The target is a lysozyme inhibitor LprI family protein from Pseudoxanthomonas.

Target sequence: MEELSARSRIPTSELRQLLDDCERTQRSMNICAFRNFVAWDLELDAALKAKRESASLQCRADLDRAHAAWEAERDRACYEETEVDAGGSMRPMLISGCKTDLTRARLVFVGKMDACP

Starting minibinder: MKSAKEILKKFIEKYHEAELERNPRFREYFLRKGKMINAVEKIEIDPDDPNTVYFKNKDGEILAILKLNEKKKEILKELLK

Modelled complex:
């Protein structure tokens, strides 16, 4: 809840109301989709932390740079994919779904990644 | 004359026709919207922005917001015939 509140900038009391019924309003759907994305993003963060802990200083810098580049590309691609719904209240939900798909795929990739020396 | 909920449903179906055909995640989202769509009772245009449309339940709660462009206006015109 605290992480979701920090990322969304929505107070926890309001988040509890929105998350009570993910199908009530488009805003509820948006927040529930965002929660799902955040959960997978935290899983990815944990997987990267594990790889980072077994890595040399140079490898950690490379991992950080590759992750930042991947995040930027994820965000760009998901904004591009959802441009058809620009201005609509549904777009945040679609962005979160897109990011979830890409984050889950990246998690698989990170899990198979060799820890560089 | 189509009801407000039918207008919202048909609008999404027409505007996102390609996504409904190609994208299983979008189809799932659209199916999940059924409860919200069925609660729609009113369509209101923002008095300060003629390109913003609100879909509301019977109590006036905003369920969805549509920001119009020319393509969206064309689709809405057809649905309101």
């Amino acid at each position: 809840m605290e992480e979701l509140s920090a990322r969304s900038r929505i107070p926890t009391s309001e988040l509890r109301q929105l998350l009570d019924d993910c199908e009530r309003t488009q805003r509820s759907m948006n927040i529930c989709a965002f929660r799902n994305f955040v959960a997978w993003d935290l899983e990815l963060d944990a997987a990267l932390k594990a790889k980072r802990e077994s890595a040399s200083l140079q490898c950690r810098a490379d991992l950080d740079r590759a992750h930042a580049a991947w995040e930027a590309e994820r965000d760009r691609a998901c904004y591009e994919e959802t441009e058809v719904d620009a201005g609509g209240s549904m777009r945040p939900m679609l962005i979160s779904g897109c990011k979830t798909d890409l984050t889950r795929a990246r998690l698989v990739f990170v899990g198979k990644m060799d820890a560089c020396p | 004359m189509k009801s407000a909920k039918e207008i919202l449903k048909k609008f999404i179906e027409k505007y996102h026709e390609a996504e409904l055909e190609r994208n299983p995640r979008f189809r799932e989202y659209f199916l999940r919207k059924g409860k919200m769509i069925n609660a729609v009772e009113k369509i209101e245009i923002d008095p300060d922005d003629p390109n913003t449309v609100y879909f509301k339940n019977k109590d006036g709660e905003i369920l969805a917001i549509l920001k119009l462009n020319e393509k969206k206006k064309e689709i809405l015109k057809e649905l309101l015939k």

Every structure and binding outcome here comes from computational prediction, not measurement.

The first variant changes alanine 64 to histidine, on the binder's third strand, and is predicted to boost binding greatly. Alanine only grazes the target's Gln26 and Ser89, whereas histidine hydrogen-bonds to Gln26 and rests against both it and Met90. A polar ring probably suits this spot because it fills space while pairing with an amide. This variant becomes the parent, the design on which further substitutions are made.

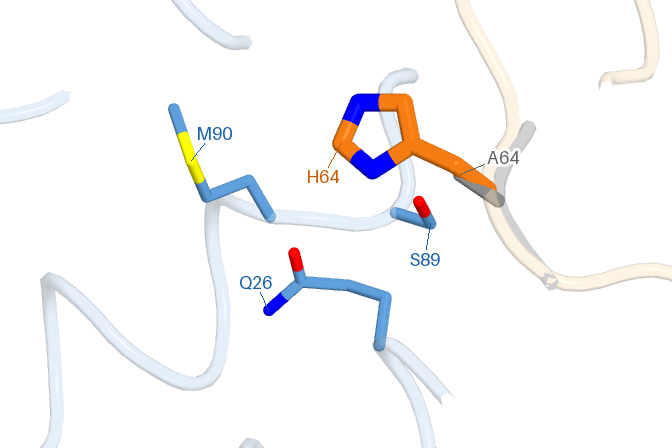
Alanine 64 to histidine near target Gln26, Ser89 and Met90, with the old side chain gray, the new one orange and target residues blue. The close-ups each come from a single predicted structure, whose polar contacts are dashed; the text follows the consensus of the predictions, so the two can differ.

Changing histidine 16 to phenylalanine in the first helix and lysine 33 to arginine in the second is predicted to destabilize the complex severely. Both new side chains still touch the target's Met90, but position 16 loses its hydrogen bond to target Asp85, and position 33 loses its bond to target Gln26. Either loss could matter, and the parent stays.

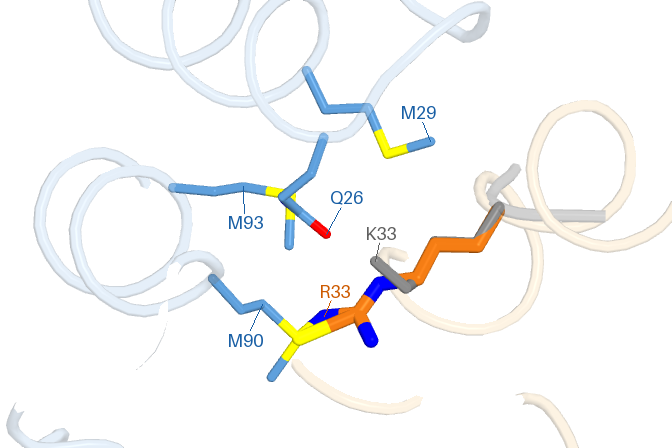
Lysine 33 to arginine, with target Gln26, Met29, Met90 and Met93.

With tyrosine 15 to valine in the first helix and lysine 35 to arginine in the second, the binder is predicted to bind more tightly. Valine gives up a hydrogen bond to the backbone of target Val84, but the binder's Lys72 now supplies one. Arginine keeps the salt bridge to target Asp21, and its broad charged group may suit this acidic patch. Neither substitution can be credited alone, and both carry forward.

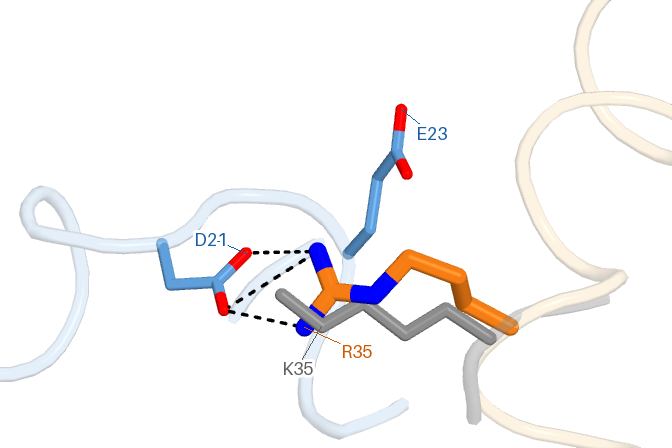
Lysine 35 to arginine, beside target Asp21 and Glu23.

Arginine 25 to glutamine, in the second helix, is predicted to diminish binding sharply. Arginine forms salt bridges with the target's Glu81 and Asp101 and lies against Gly97 and Cys98. Neutral glutamine retains only the Gly97 contact, and the binder's Phe26 also loses touch with target Met90. Which loss matters is unclear, and the parent is kept.

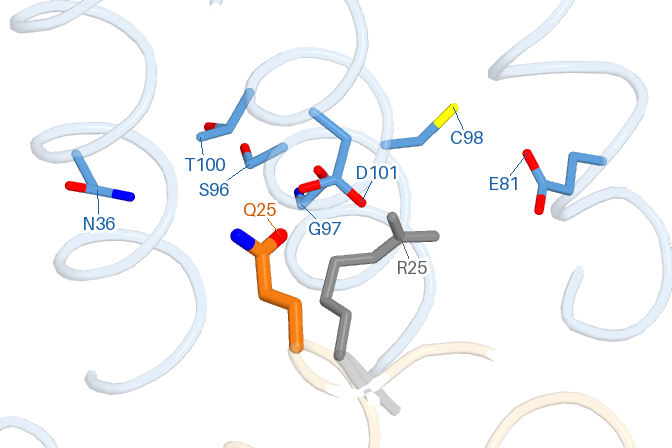
Arginine 25 to glutamine, near target Glu81, Gly97, Cys98 and Asp101.

Together, glutamate 19 to lysine, lysine 33 to methionine and leucine 66 to isoleucine are predicted to stabilize the complex. In the first helix, position 19 no longer holds a negative charge near target Glu81. Methionine 33 loses the hydrogen bond to target Gln26 but offers a flexible, nonpolar partner to target Met29 and Met90. Position 66, on the third strand, has no consistent target contact either way. Reduced repulsion and a better hydrophobic match are both plausible causes, and all three substitutions enter the parent.

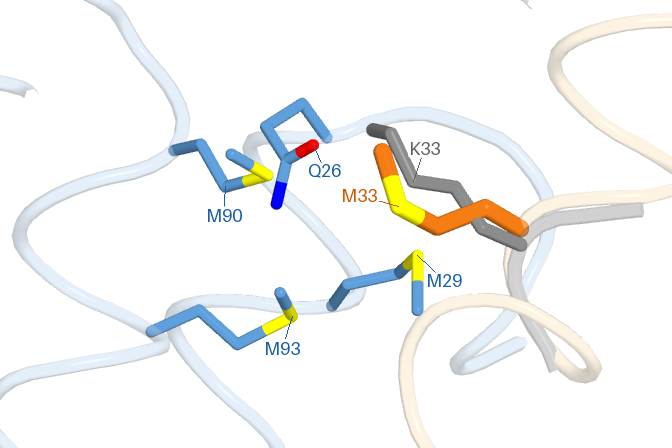
Lysine 33 to methionine, with target Gln26, Met29, Met90 and Met93.

The next variant combines phenylalanine 26 to leucine, methionine 36 to histidine and lysine 67 to aspartate, and is predicted to be very harmful. In the parent, the second helix sets Phe26 against target Met90 and Leu94, and Met36 against target Arg24, Thr25 and Gln26, while the third strand's Lys67 meets target Gly87. The variant cannot be placed reliably on the target, so no new contacts explain the result. It is dropped.

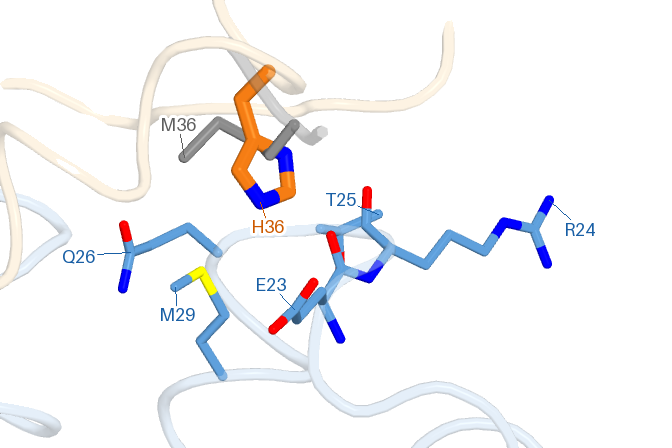
Methionine 36 to histidine, near target Arg24, Thr25 and Gln26.

A binder carrying methionine 33 to phenylalanine and lysine 67 to phenylalanine is predicted to bind far more weakly. Yet Phe33 adds target Met93 to its partners, and Phe67 gains a backbone hydrogen bond with target Gly87 and contact with Gly88. Meanwhile, the binder's Arg25 and Tyr29 lose contacts around target Gly97 and Asp101. The bulky rings may shift how the second helix sits, and neither is kept.

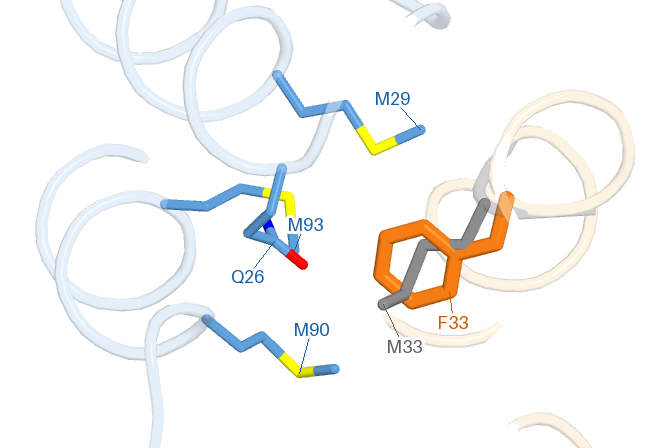
Methionine 33 to phenylalanine, among target Gln26, Met29, Met90 and Met93.

Histidine 16 to glycine, lysine 19 to phenylalanine and histidine 64 to phenylalanine are jointly predicted to destabilize the complex greatly. Phe19 gains packing against target Asp85 and Leu94, but the histidines' hydrogen bonds to target Asp85 and Gln26 vanish, as do their contacts with Met90. Glycine may also loosen the first helix. These effects cannot be separated, and the parent stands.

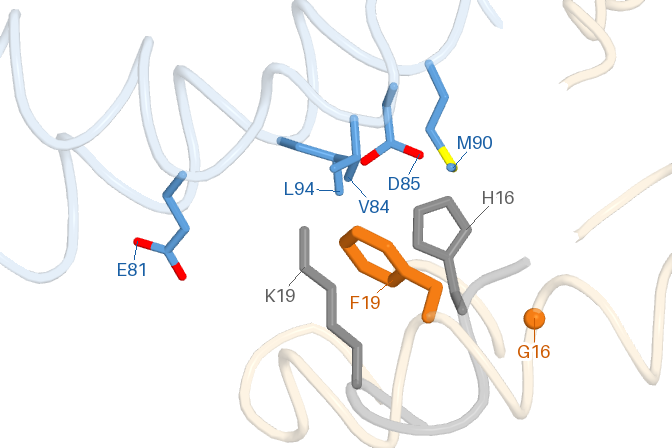
Lysine 19 to phenylalanine and histidine 16 to glycine, near target Asp85, Met90 and Leu94.

Changing phenylalanine 26 to valine, arginine 32 to leucine and lysine 72 to glycine is predicted to diminish binding steeply. Valine loses target Met90 and scarcely reaches Leu94, while glycine, in the third helix, loses the hydrogen bond to the backbone of target Val84. Leucine, in the second helix, touches target Glu23 as arginine does. Positions 26 and 72 thus seem the likelier causes, and the variant is discarded.

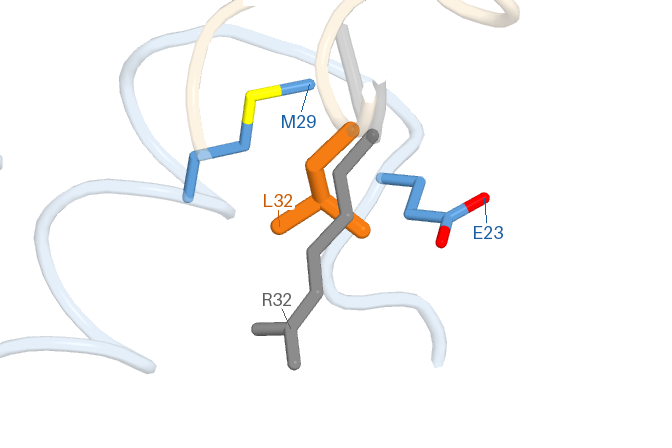
Arginine 32 to leucine, beside target Glu23 and Met29.

Arginine 25 to aspartate is predicted to be harmless, leaving binding about level. The salt bridge to target Asp101 and the hydrogen bond to the backbone of target Gly97 disappear, and a negative charge now sits near Asp101. The contacts do not explain why aspartate is tolerated when glutamine, in an earlier parent, is not, but a positive charge here cannot be called essential. The parent keeps arginine.

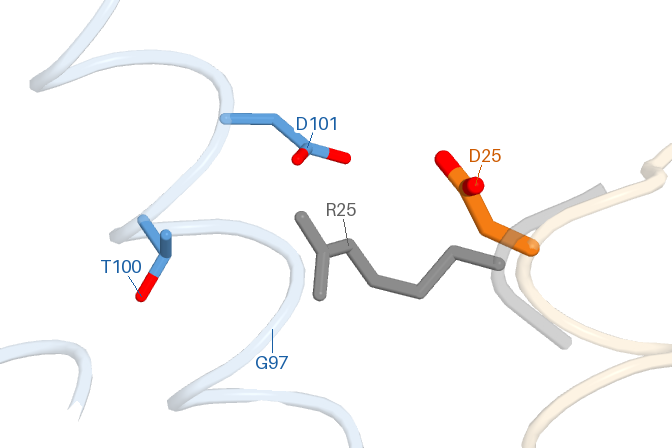
Arginine 25 to aspartate, with target Gly97, Thr100 and Asp101.

Lysine 19 to glutamine is predicted to leave binding essentially unchanged. Lysine only brushes target Glu81, Asp85 and Leu94, and glutamine brushes Glu81 alone. Any earlier benefit at this position may therefore come from removing the negative charge more than from adding a positive one. Lysine stays.

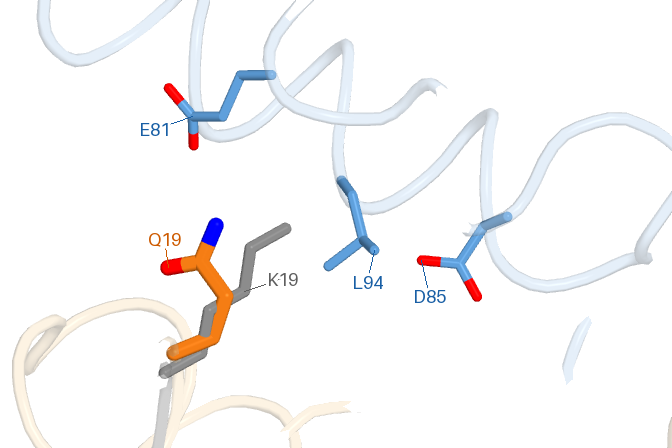
Lysine 19 to glutamine, near target Glu81, Asp85 and Leu94.

With tyrosine 29 to phenylalanine in the second helix and isoleucine 45 to valine in the first strand, the complex is predicted to be about as stable. The ring still lies on target Met93, Leu94 and Gly97 and adds Ala33, while position 45 has no regular target partner before or after. Neither substitution is adopted.

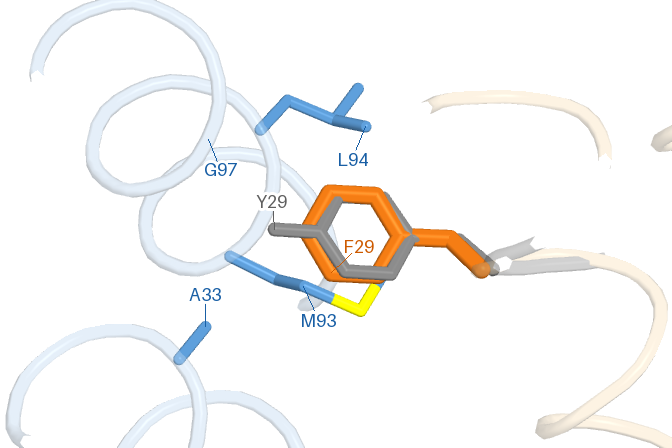
Tyrosine 29 to phenylalanine, with target Ala33, Met93, Leu94 and Gly97.

Tyrosine 29 to histidine is predicted to be harmless, though no help. The smaller ring loses target Gly97 but still covers Met93 and Leu94, suggesting that several flat rings can serve this nonpolar surface. The parent retains tyrosine.

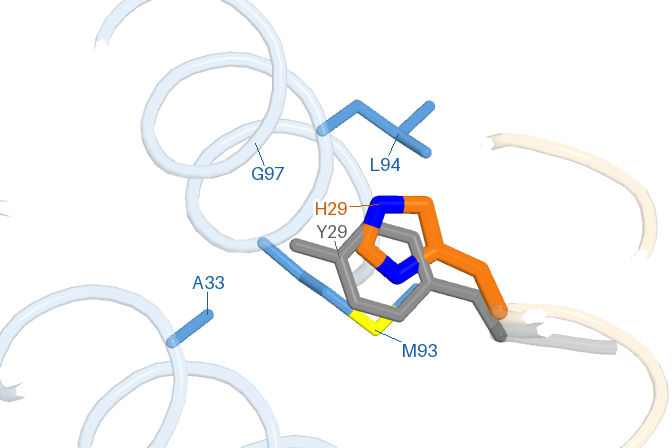
Tyrosine 29 to histidine, with target Ala33, Met93, Leu94 and Gly97.

Pairing arginine 35 to lysine with lysine 72 to glutamate is predicted to diminish binding. In this parent, arginine forms salt bridges with both target Asp21 and Glu23, whereas lysine bridges only to Asp21. Glutamate's side chain cannot donate a hydrogen bond to the backbone of target Val84 and makes no lasting contact. Either loss could be responsible, and both substitutions are dropped.

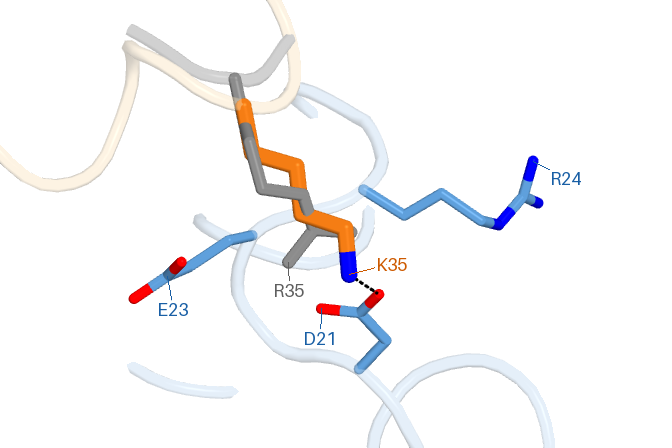
Arginine 35 to lysine, near target Asp21, Glu23 and Arg24.

On its own, tyrosine 29 to phenylalanine is predicted neither to boost nor to diminish binding. The ring again keeps its partners and reaches target Ala33, so the hydroxyl appears dispensable. The parent is unchanged.

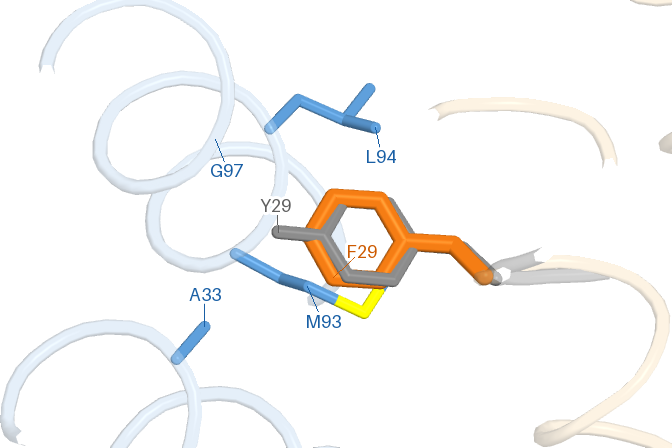
Tyrosine 29 to phenylalanine, beside target Ala33, Met93, Leu94 and Gly97.

Arginine 32 to proline is predicted to destabilize the complex. The position trades contact with target Glu23 for Met29, and the binder's Arg25 loses contacts with target Gly97 and Asp101. Proline lacks the backbone hydrogen that helices use for bonding, so it may distort the second helix. Arginine remains.

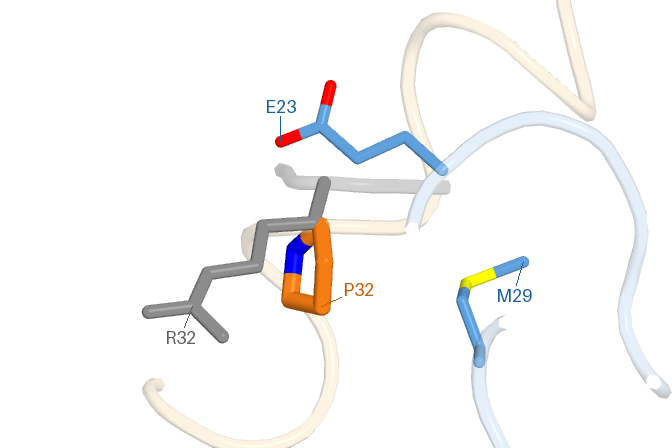
Arginine 32 to proline, with target Glu23 and Met29.

Isoleucine 65 to threonine, on the third strand, is predicted to make little difference to binding. Packing against target Ser89 is lost, but the binder's backbone keeps its hydrogen bonds to that residue, which probably explains the tolerance. The parent stays.

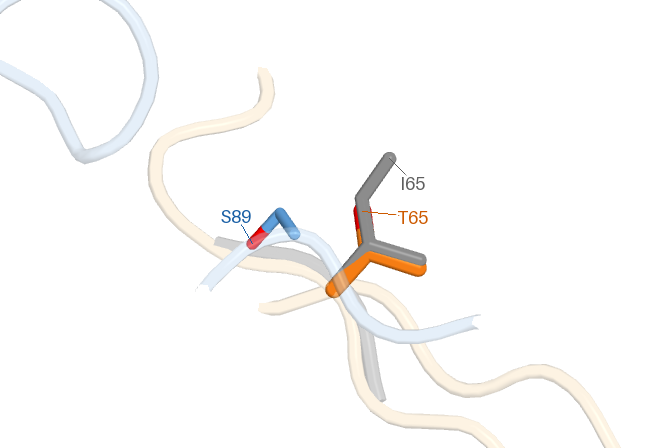
Isoleucine 65 to threonine, beside target Ser89.

That parent is the best design overall and is predicted to bind far more tightly than the start. It carries tyrosine 15 to valine, glutamate 19 to lysine, lysine 33 to methionine, lysine 35 to arginine, alanine 64 to histidine and leucine 66 to isoleucine.

Final sequence: MKSAKEILKKFIEKVHEAKLERNPRFREYFLRMGRMINAVEKIEIDPDDPNTVYFKNKDGEILHIIKLNEKKKEILKELLK

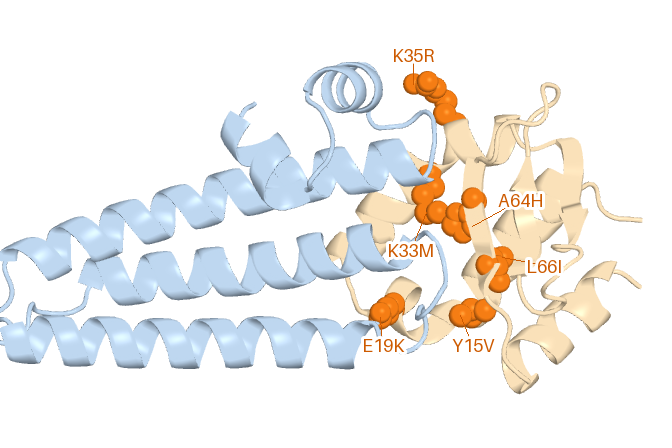
The final complex, with the target pale blue, the binder pale orange and side chains that differ from the start as orange spheres.

Against this target, the predictions most clearly favor histidine at binder position 64, bonding to target Gln26 and touching Met90. Largely from combined substitutions, they also favor covering the target's Met29, Met90, Met93 and Leu94 with the binder's Phe26, a flexible Met33 and a ring at 29. Around that nonpolar patch, they favor binder Arg35 facing target Asp21 and Glu23, binder His16 bonding to target Asp85, and binder Lys72 reaching the backbone of target Val84. Binder positions 63 and 65 pair with target Gln26 and Ser89 through the backbone, and position 19 accepts lysine or glutamine.

The predictions disfavor glutamine at binder position 25 and proline at 32. They also disfavor combinations that remove the interface histidines, shrink Phe26, replace Lys72 or put bulky rings at 33 and 67, even when new contacts appear.